Interviewer: The target is the ribonuclease VapC from a Gammaproteobacteria bacterium: MILVDTSIWIDYFNAYASREAGFLTLCIAQSRPIVLPGLVLTETLQGVRDAASAARVAGVLSTFELTPEFERSDHEQAAAIYRTCRARGSTPRSAIDCLIAQLCLRYGYELLTHDRDFEGIARCFPLKRVSPDPGVQELAAPYPVSSTALSRRRASAPRRSSRA

The starting design is a 90-residue minibinder: SKKEKAKKKIENLFPALRNFVSQILQRYLEEGGSKEELMEKINKRVEETKERMKELAEEADVDFDEEDVDKRIEELVKERLEHYGVKVNQ

The predicted pose of the binder on its target:
């Protein structure tokens, strides 16, 4: 199961063509299991400025299963994650990031996030993170990447993979 | 219910298609190519997405309103082309 954090949902709803948003788009098209933390639901919706757009975003998000509610021990473990990472020189950005990491560690979720957002926590704990480079993610890339010096001349045929 | 879940999954494929089209257009603007090849790639992704919608509808015994779907997809693709400033007059 894949846990998607707020920054990727924002890219998705803005149709921003990040690699991570491309992977999320493929997961939705393929009906892959995605879980939604209540914190991420709140953060995503609070970023929407008008009620009609908020209703559309909420409608899309309503199709995904919420993560289990936090127990007392989850809050205590999230605090321990923060202290351990700080002691190792990798102070997390927020308690919310530690709570998300706790969900991933407890339930075995793979985290889809921008590369750097959880890097510090991942150095301290066995946090599973999605890498958009596996063969399935090559299907999500629209075109093969040529060398930088040649990319502006023209793309040849896109690199094919076995999935539709 | 099974039918309601399938209807929601089908509805979620419209914003997914929008994002696929955005990625194709972004790549076209960055790397170039012919407008014919661009439209072939967009149309291929449209057909794949419609096929997935039909599969979901069939699996859950949900009516599939192809005319409504075609209209909504046409509007979606037109909006994405306009957003990126790509003119494909027909």
């Amino acid at each position: 199961m894949i846990l998607v954090d707020t920054s990727i949902w924002i890219d998705y709803f803005n149709a921003y063509a990040s690699r991570e948003a491309g992977f999320l788009t493929l997961c939705i098209a393929q009906s892959r299991p995605i879980v939604l933390p209540g914190l991420v639901l709140t953060e995503t919706l609070q970023g929407v400025r008008d009620a009609a757009s908020a209703a559309r975003v909420a409608g899309v998000l309503s199709t995904f299963e919420l993560t289990p509610e936090f127990e007392r021990s989850d809050h205590e473990q999230a605090a321990a994650i923060y202290r351990t990472c700080r002691a190792r020189g990798s102070t997390p950005r927020s308690a919310i990031d530690c709570l998300i990491a706790q969900l991933c560690l407890r339930y075995g979720y793979e985290l889809l996030t921008h590369d750097r957002d959880f890097e510090g926590i991942a150095r301290c704990f066995p946090l599973k993170r999605v890498s958009p480079d596996p063969g399935v993610q090559e299907l999500a890339a629209p075109y093969p990447v040529s060398s930088t010096a040649l990319s502006r001349r023209r793309a040849s045929a896109p690199r094919r993979s076995s999935r539709a | 219910s099974k039918k309601e879940k399938a209807k929601k999954k089908i509805e979620n494929l419209f914003p997914a298609l929008r994002n696929f089209v955005s990625q194709i257009l972004q790549r076209y603007l960055e790397e170039g190519g012919s407008k014919e090849e661009l439209m072939e790639k967009i149309n291929k992704r449209v057909e794949e997405t419609k096929e997935r919608m039909k599969e979901l509808a069939e699996e859950a015994d949900v009516d599939f309103d192809e005319e409504d779907v075609d209209k909504r997809i046409e509007e979606l693709v037109k909006e994405r082309l306009e957003h990126y400033g790509v003119k494909v007059n027909q």

Where do they meet?

Designer: The binder's first helix lies across a largely helical patch of the target, including Tyr12, Phe13, Gly22, Thr25, Val60 and Thr63, plus loop residues Ala15 and Ala17. Every structure and binding effect here is a computed prediction, not a measurement.

Interviewer: Each mutant is compared with the best design so far, the reference. What does the replacement A16P do?

Designer: Binder Ala16, in the first helix, hydrogen-bonds through its backbone to target Tyr12. With proline, predicted affinity falls. No reliable placement emerges, but proline lacks an amide hydrogen and may distort the backbone here.

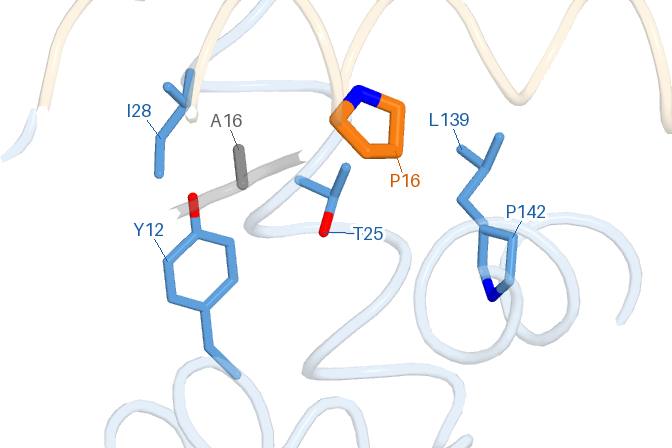
A16P near target Tyr12, Thr25 and Ile28, with the old side chain gray, the new one orange and target residues blue. In every panel, a dashed line is a polar contact in that particular model; the text follows the consensus of the predictions, so the two can differ.

Interviewer: What about N19Q?

Designer: Binder Asn19, a turn further along, rests against target Tyr12 and Thr25. The mutant is predicted to bind more weakly. Its position is uncertain, though glutamine keeps the amide, so extra length may be the problem.

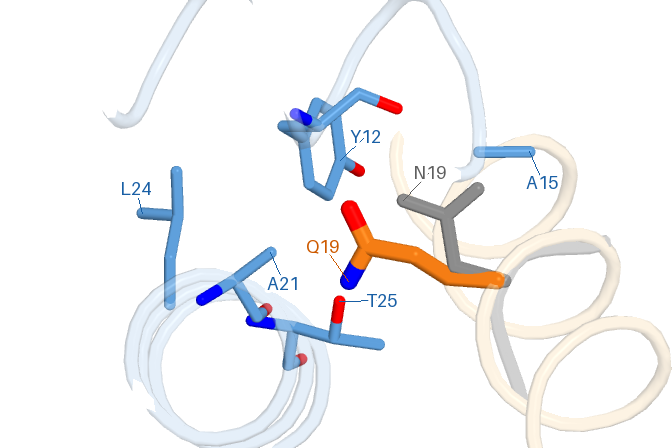
N19Q laid onto the reference pose, near target Tyr12, Ala15 and Thr25.

Interviewer: And Q23R with E48K?

Designer: Binder Gln23, in the first helix, touches target Ala17 and Gly22, while Glu48, in the binder's second helix, has no stable partner. Predicted affinity falls. The new contacts are unresolved, and neither replacement can be blamed alone.

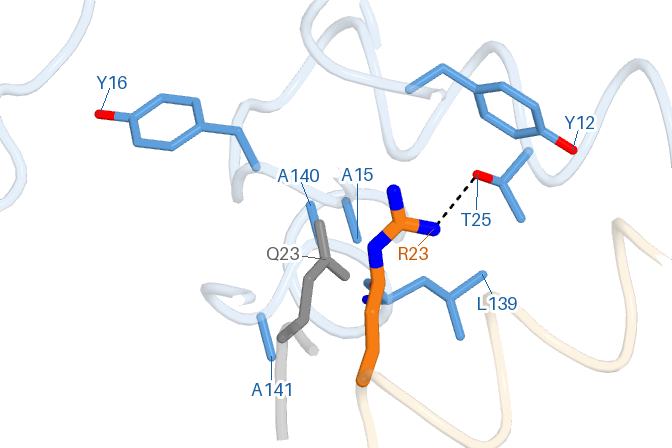
Q23R with target Tyr12, Ala15, Tyr16 and Thr25.

Interviewer: How does E30R fare?

Designer: Glu30, in the binder's first helix, makes no lasting target contact. Reversing its charge gives weaker predicted binding. There is no dependable pose, and contacts don't explain the loss.

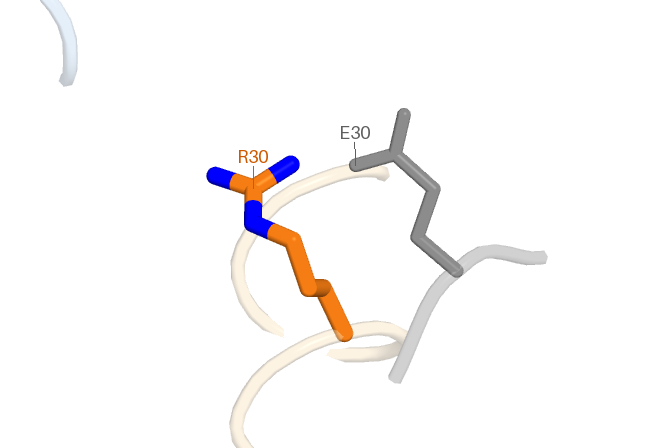
E30R, with no target residue close enough to draw.

Interviewer: What about K8E and E48L?

Designer: Binder Lys8, in the first helix, leans on target Thr63, whereas binder Glu48 has no regular contact. Predicted affinity falls, with no clear docking. Disturbing the Thr63 contact could matter, but the two effects are inseparable.

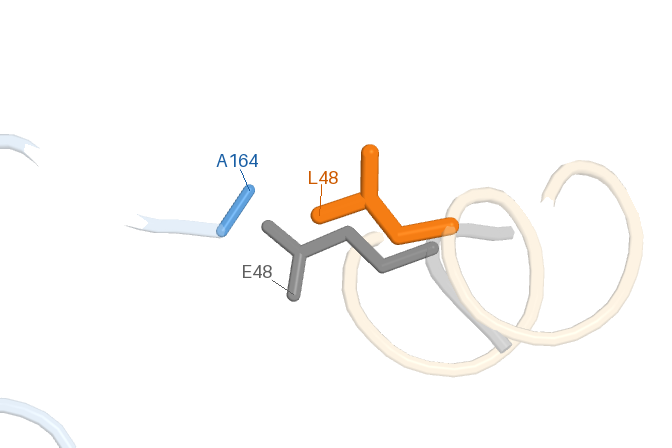
E48L laid onto the reference pose, with target Ala164.

Interviewer: And K41R with R80E?

Designer: Lys41, in the binder's second helix, has no consistent partner, and Arg80, in its third, only grazes target Ala15. This pair is predicted to bind more weakly. The complex is poorly defined, and the old contacts offer little explanation.

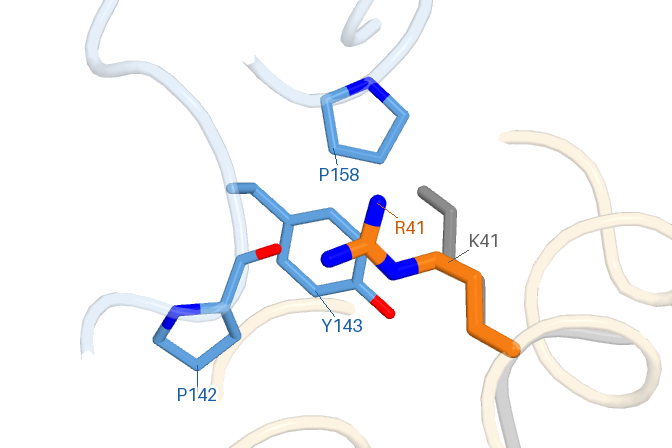
K41R laid onto the reference pose, near target Pro142 and Tyr143.

Interviewer: What happens with L13I and A16G?

Designer: In the binder's first helix, Leu13 has no steady hold on the target, while Ala16 has that backbone bond to target Tyr12. Predicted affinity falls, and the placement is doubtful. Glycine may loosen the helix, though isoleucine could contribute too.

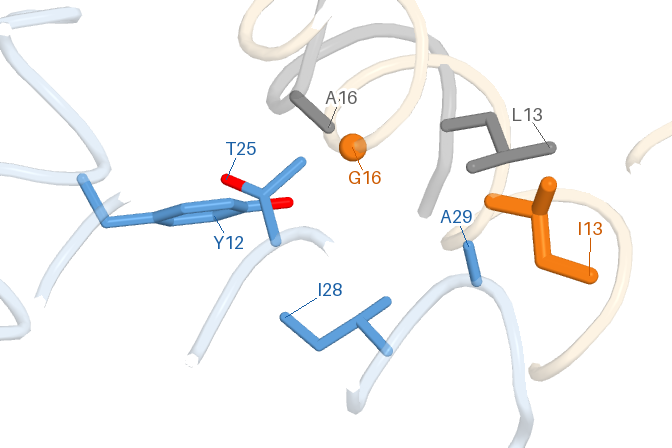
A16G and L13I near target Tyr12, Thr25, Ile28 and Ala29.

Interviewer: And L13P alone?

Designer: Binder Leu13 has no lasting target contact to give up. The mutant is predicted to bind more weakly, without a settled pose. Proline probably disrupts the helix that presents the neighboring contact residues.

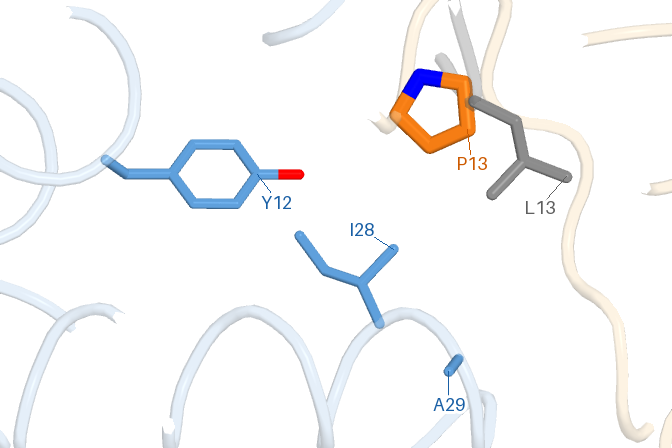
L13P near target Tyr12, Ile28 and Ala29.

Interviewer: What does P15L do?

Designer: Binder Pro15, in the first helix, sits against target Tyr12. Predicted affinity rises sharply, and this mutant becomes the reference. Leu15 reaches target Tyr12, Phe13 and Val60, and the binder shifts. Binder Lys8 now meets target Gly59, and binder Lys9 meets target Thr63. Binder Asn12 trades its hydrogen bond to target Thr63 for a backbone bond to target Tyr12. Leucine plausibly covers this hydrophobic patch better, and removing proline may also steady the helix.

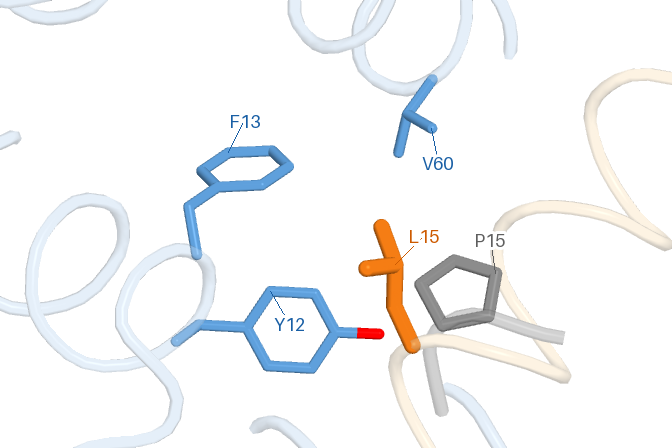
P15L with target Tyr12, Phe13 and Val60.

Interviewer: From that reference, what about L13E with N19K?

Designer: Binder Leu13 still lacks a regular partner. Binder Asn19 touches target Tyr12 and Thr25 and hydrogen-bonds to the Tyr12 backbone. Predicted affinity falls steeply, leaving no trustworthy pose. Lysine may be too long to preserve that bond, but glutamate's share is unknown.

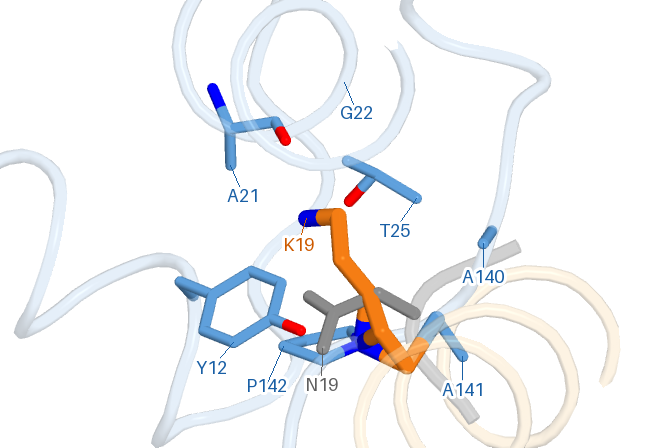
N19K near target Tyr12, Ala21, Gly22 and Thr25.

Interviewer: And A16F?

Designer: Binder Ala16 still makes its backbone bond to target Tyr12. With phenylalanine, the design is predicted to bind far more weakly. Its contacts are uncertain, but the ring may crowd the interface. Together with the proline and glycine mutants, this suggests a need for something small and helix-friendly.

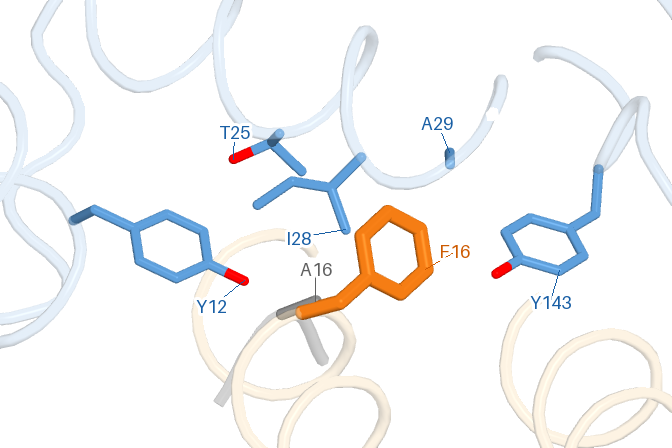
A16F near target Tyr12, Thr25, Ile28 and Ala29.

Interviewer: How about N19F?

Designer: Binder Asn19 bonds to the target's Tyr12 backbone and lies against Tyr12 and Thr25. Predicted affinity falls. The ring spreads across target Tyr12, Ala15, Tyr16, Ala17, Ala21, Gly22 and Thr25, and binder Phe20 gains target Thr25 and Ala29. However, the asparagine's hydrogen bond disappears, binder Gln23 loses target Ser18 and Gly22, and binder Gln26 loses target Ala17. Broader packing apparently cannot substitute for a short, well-placed amide, which also fits the glutamine and lysine results.

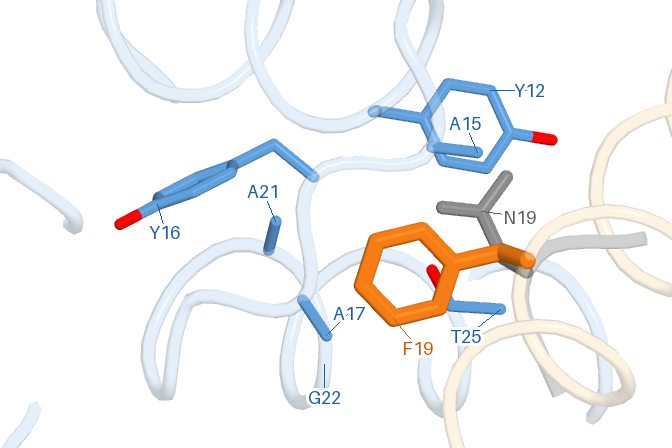
N19F with target Tyr12, Ala15, Tyr16, Gly22 and Thr25.

Interviewer: What about S34T and R45A?

Designer: Ser34, in a binder loop, has no stable target contact, and Arg45, in its second helix, rests on target Tyr143. The mutant is predicted to bind more tightly, so both replacements join P15L in the reference. Thr34 remains without a partner, and Ala45 just brushes target Ala140 and Pro142. Binder Asn19 gains target Ala15, while binder Phe20 gains target Thr25 and Ala29. Removing the bulky arginine may let the first helix settle closer, but neither replacement is tested alone.

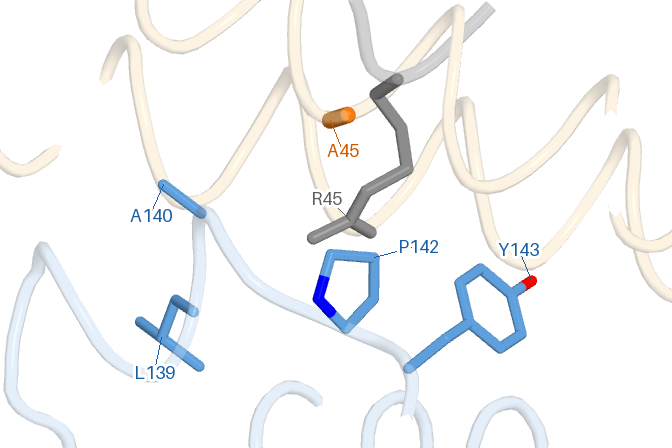
R45A near target Leu139, Ala140, Pro142 and Tyr143.

Interviewer: And S22M with R52Q?

Designer: Ser22, in the binder's first helix, hydrogen-bonds to the backbone of target Ala15, and Arg52, in its second, lies against target Tyr143. Predicted affinity falls a long way. The binder moves, Met22 finds no steady partner, and Gln52 bonds to the backbone of target Ala29. Binder Glu11 gains target Val60 and binder Arg18 bonds to the target's Tyr12 backbone, but binder Gln23 loses target Ala17, Ser18 and Gly22. Releasing this stretch of the target probably costs more than the gains repay, whichever replacement causes it.

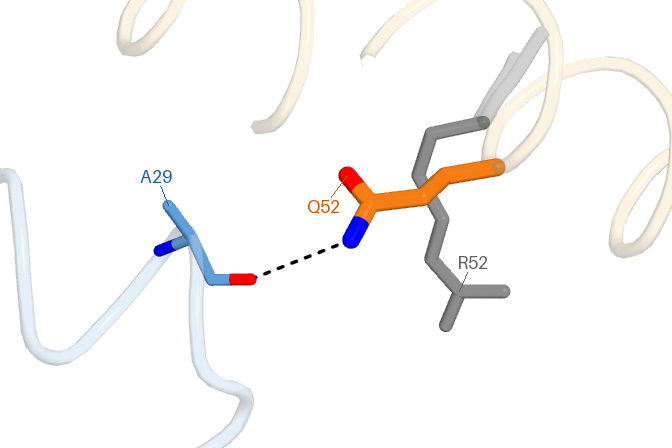
R52Q near target Ala29, with the old binder laid onto the new pose.

Interviewer: What does K44E do?

Designer: Lys44, in the binder's second helix, skims target Ala140 and Ala141. Predicted affinity is essentially unchanged, so the reference stays. Glu44 makes no persistent contact, suggesting that the lysine's light touch contributes little.

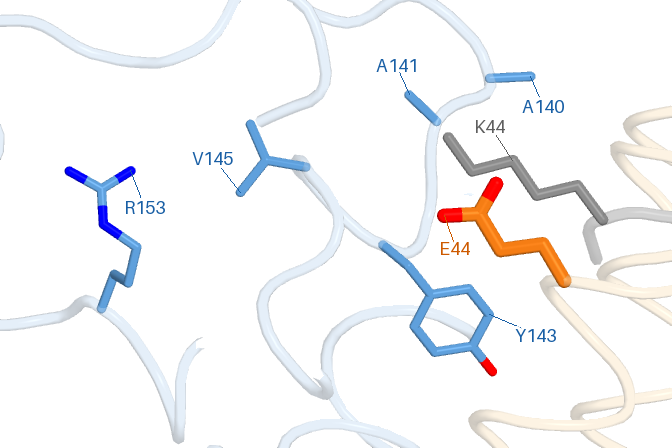
K44E near target Ala140, Ala141 and Tyr143.

Interviewer: Which design comes out best overall?

Designer: The one carrying P15L, S34T and R45A, which has a confidently modelled interface and is predicted to bind far more tightly than the start. Its sequence is: SKKEKAKKKIENLFLALRNFVSQILQRYLEEGGTKEELMEKINKAVEETKERMKELAEEADVDFDEEDVDKRIEELVKERLEHYGVKVNQ

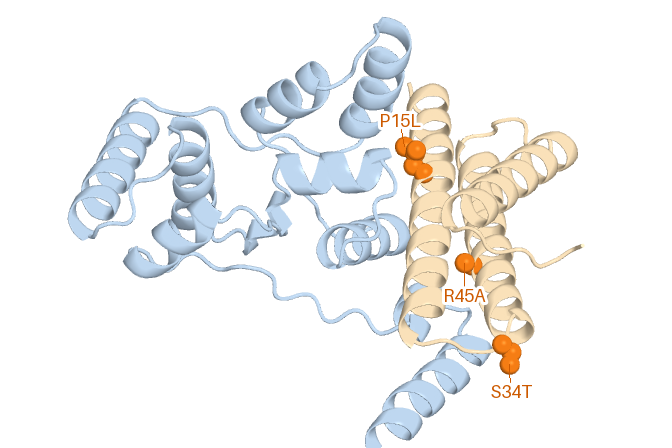
The whole final complex, with the target pale blue, the binder pale orange and the side chains changed by P15L, S34T and R45A as orange spheres.

Interviewer: So what does this target want from a binder?

Designer: The predictions favor an intact first helix with hydrophobic leucine at 15 against target Tyr12, Phe13 and Val60, and a small alanine at 16. They favor polar side chains that reach the target's backbone: binder Asn19 to target Tyr12, Ser22 to target Ala15, and Gln23 to target Ser18.

Around these, binder Asn12 bonds to target Tyr12, binder Lys8 and Lys9 rest on target Thr63, and binder Phe20 covers target Thr25, Leu26, Ala29 and Pro142. The second helix meets target Tyr143 through Glu48, Thr49 and Arg52, and binder Ala45 and Thr34 are favored as a pair.

The predictions argue against proline at binder positions 13 or 16, bulk at 16 and larger side chains at 19. More tentatively, since the evidence comes from paired replacements, they discourage glycine at 16 and changing Ser22 together with Arg52.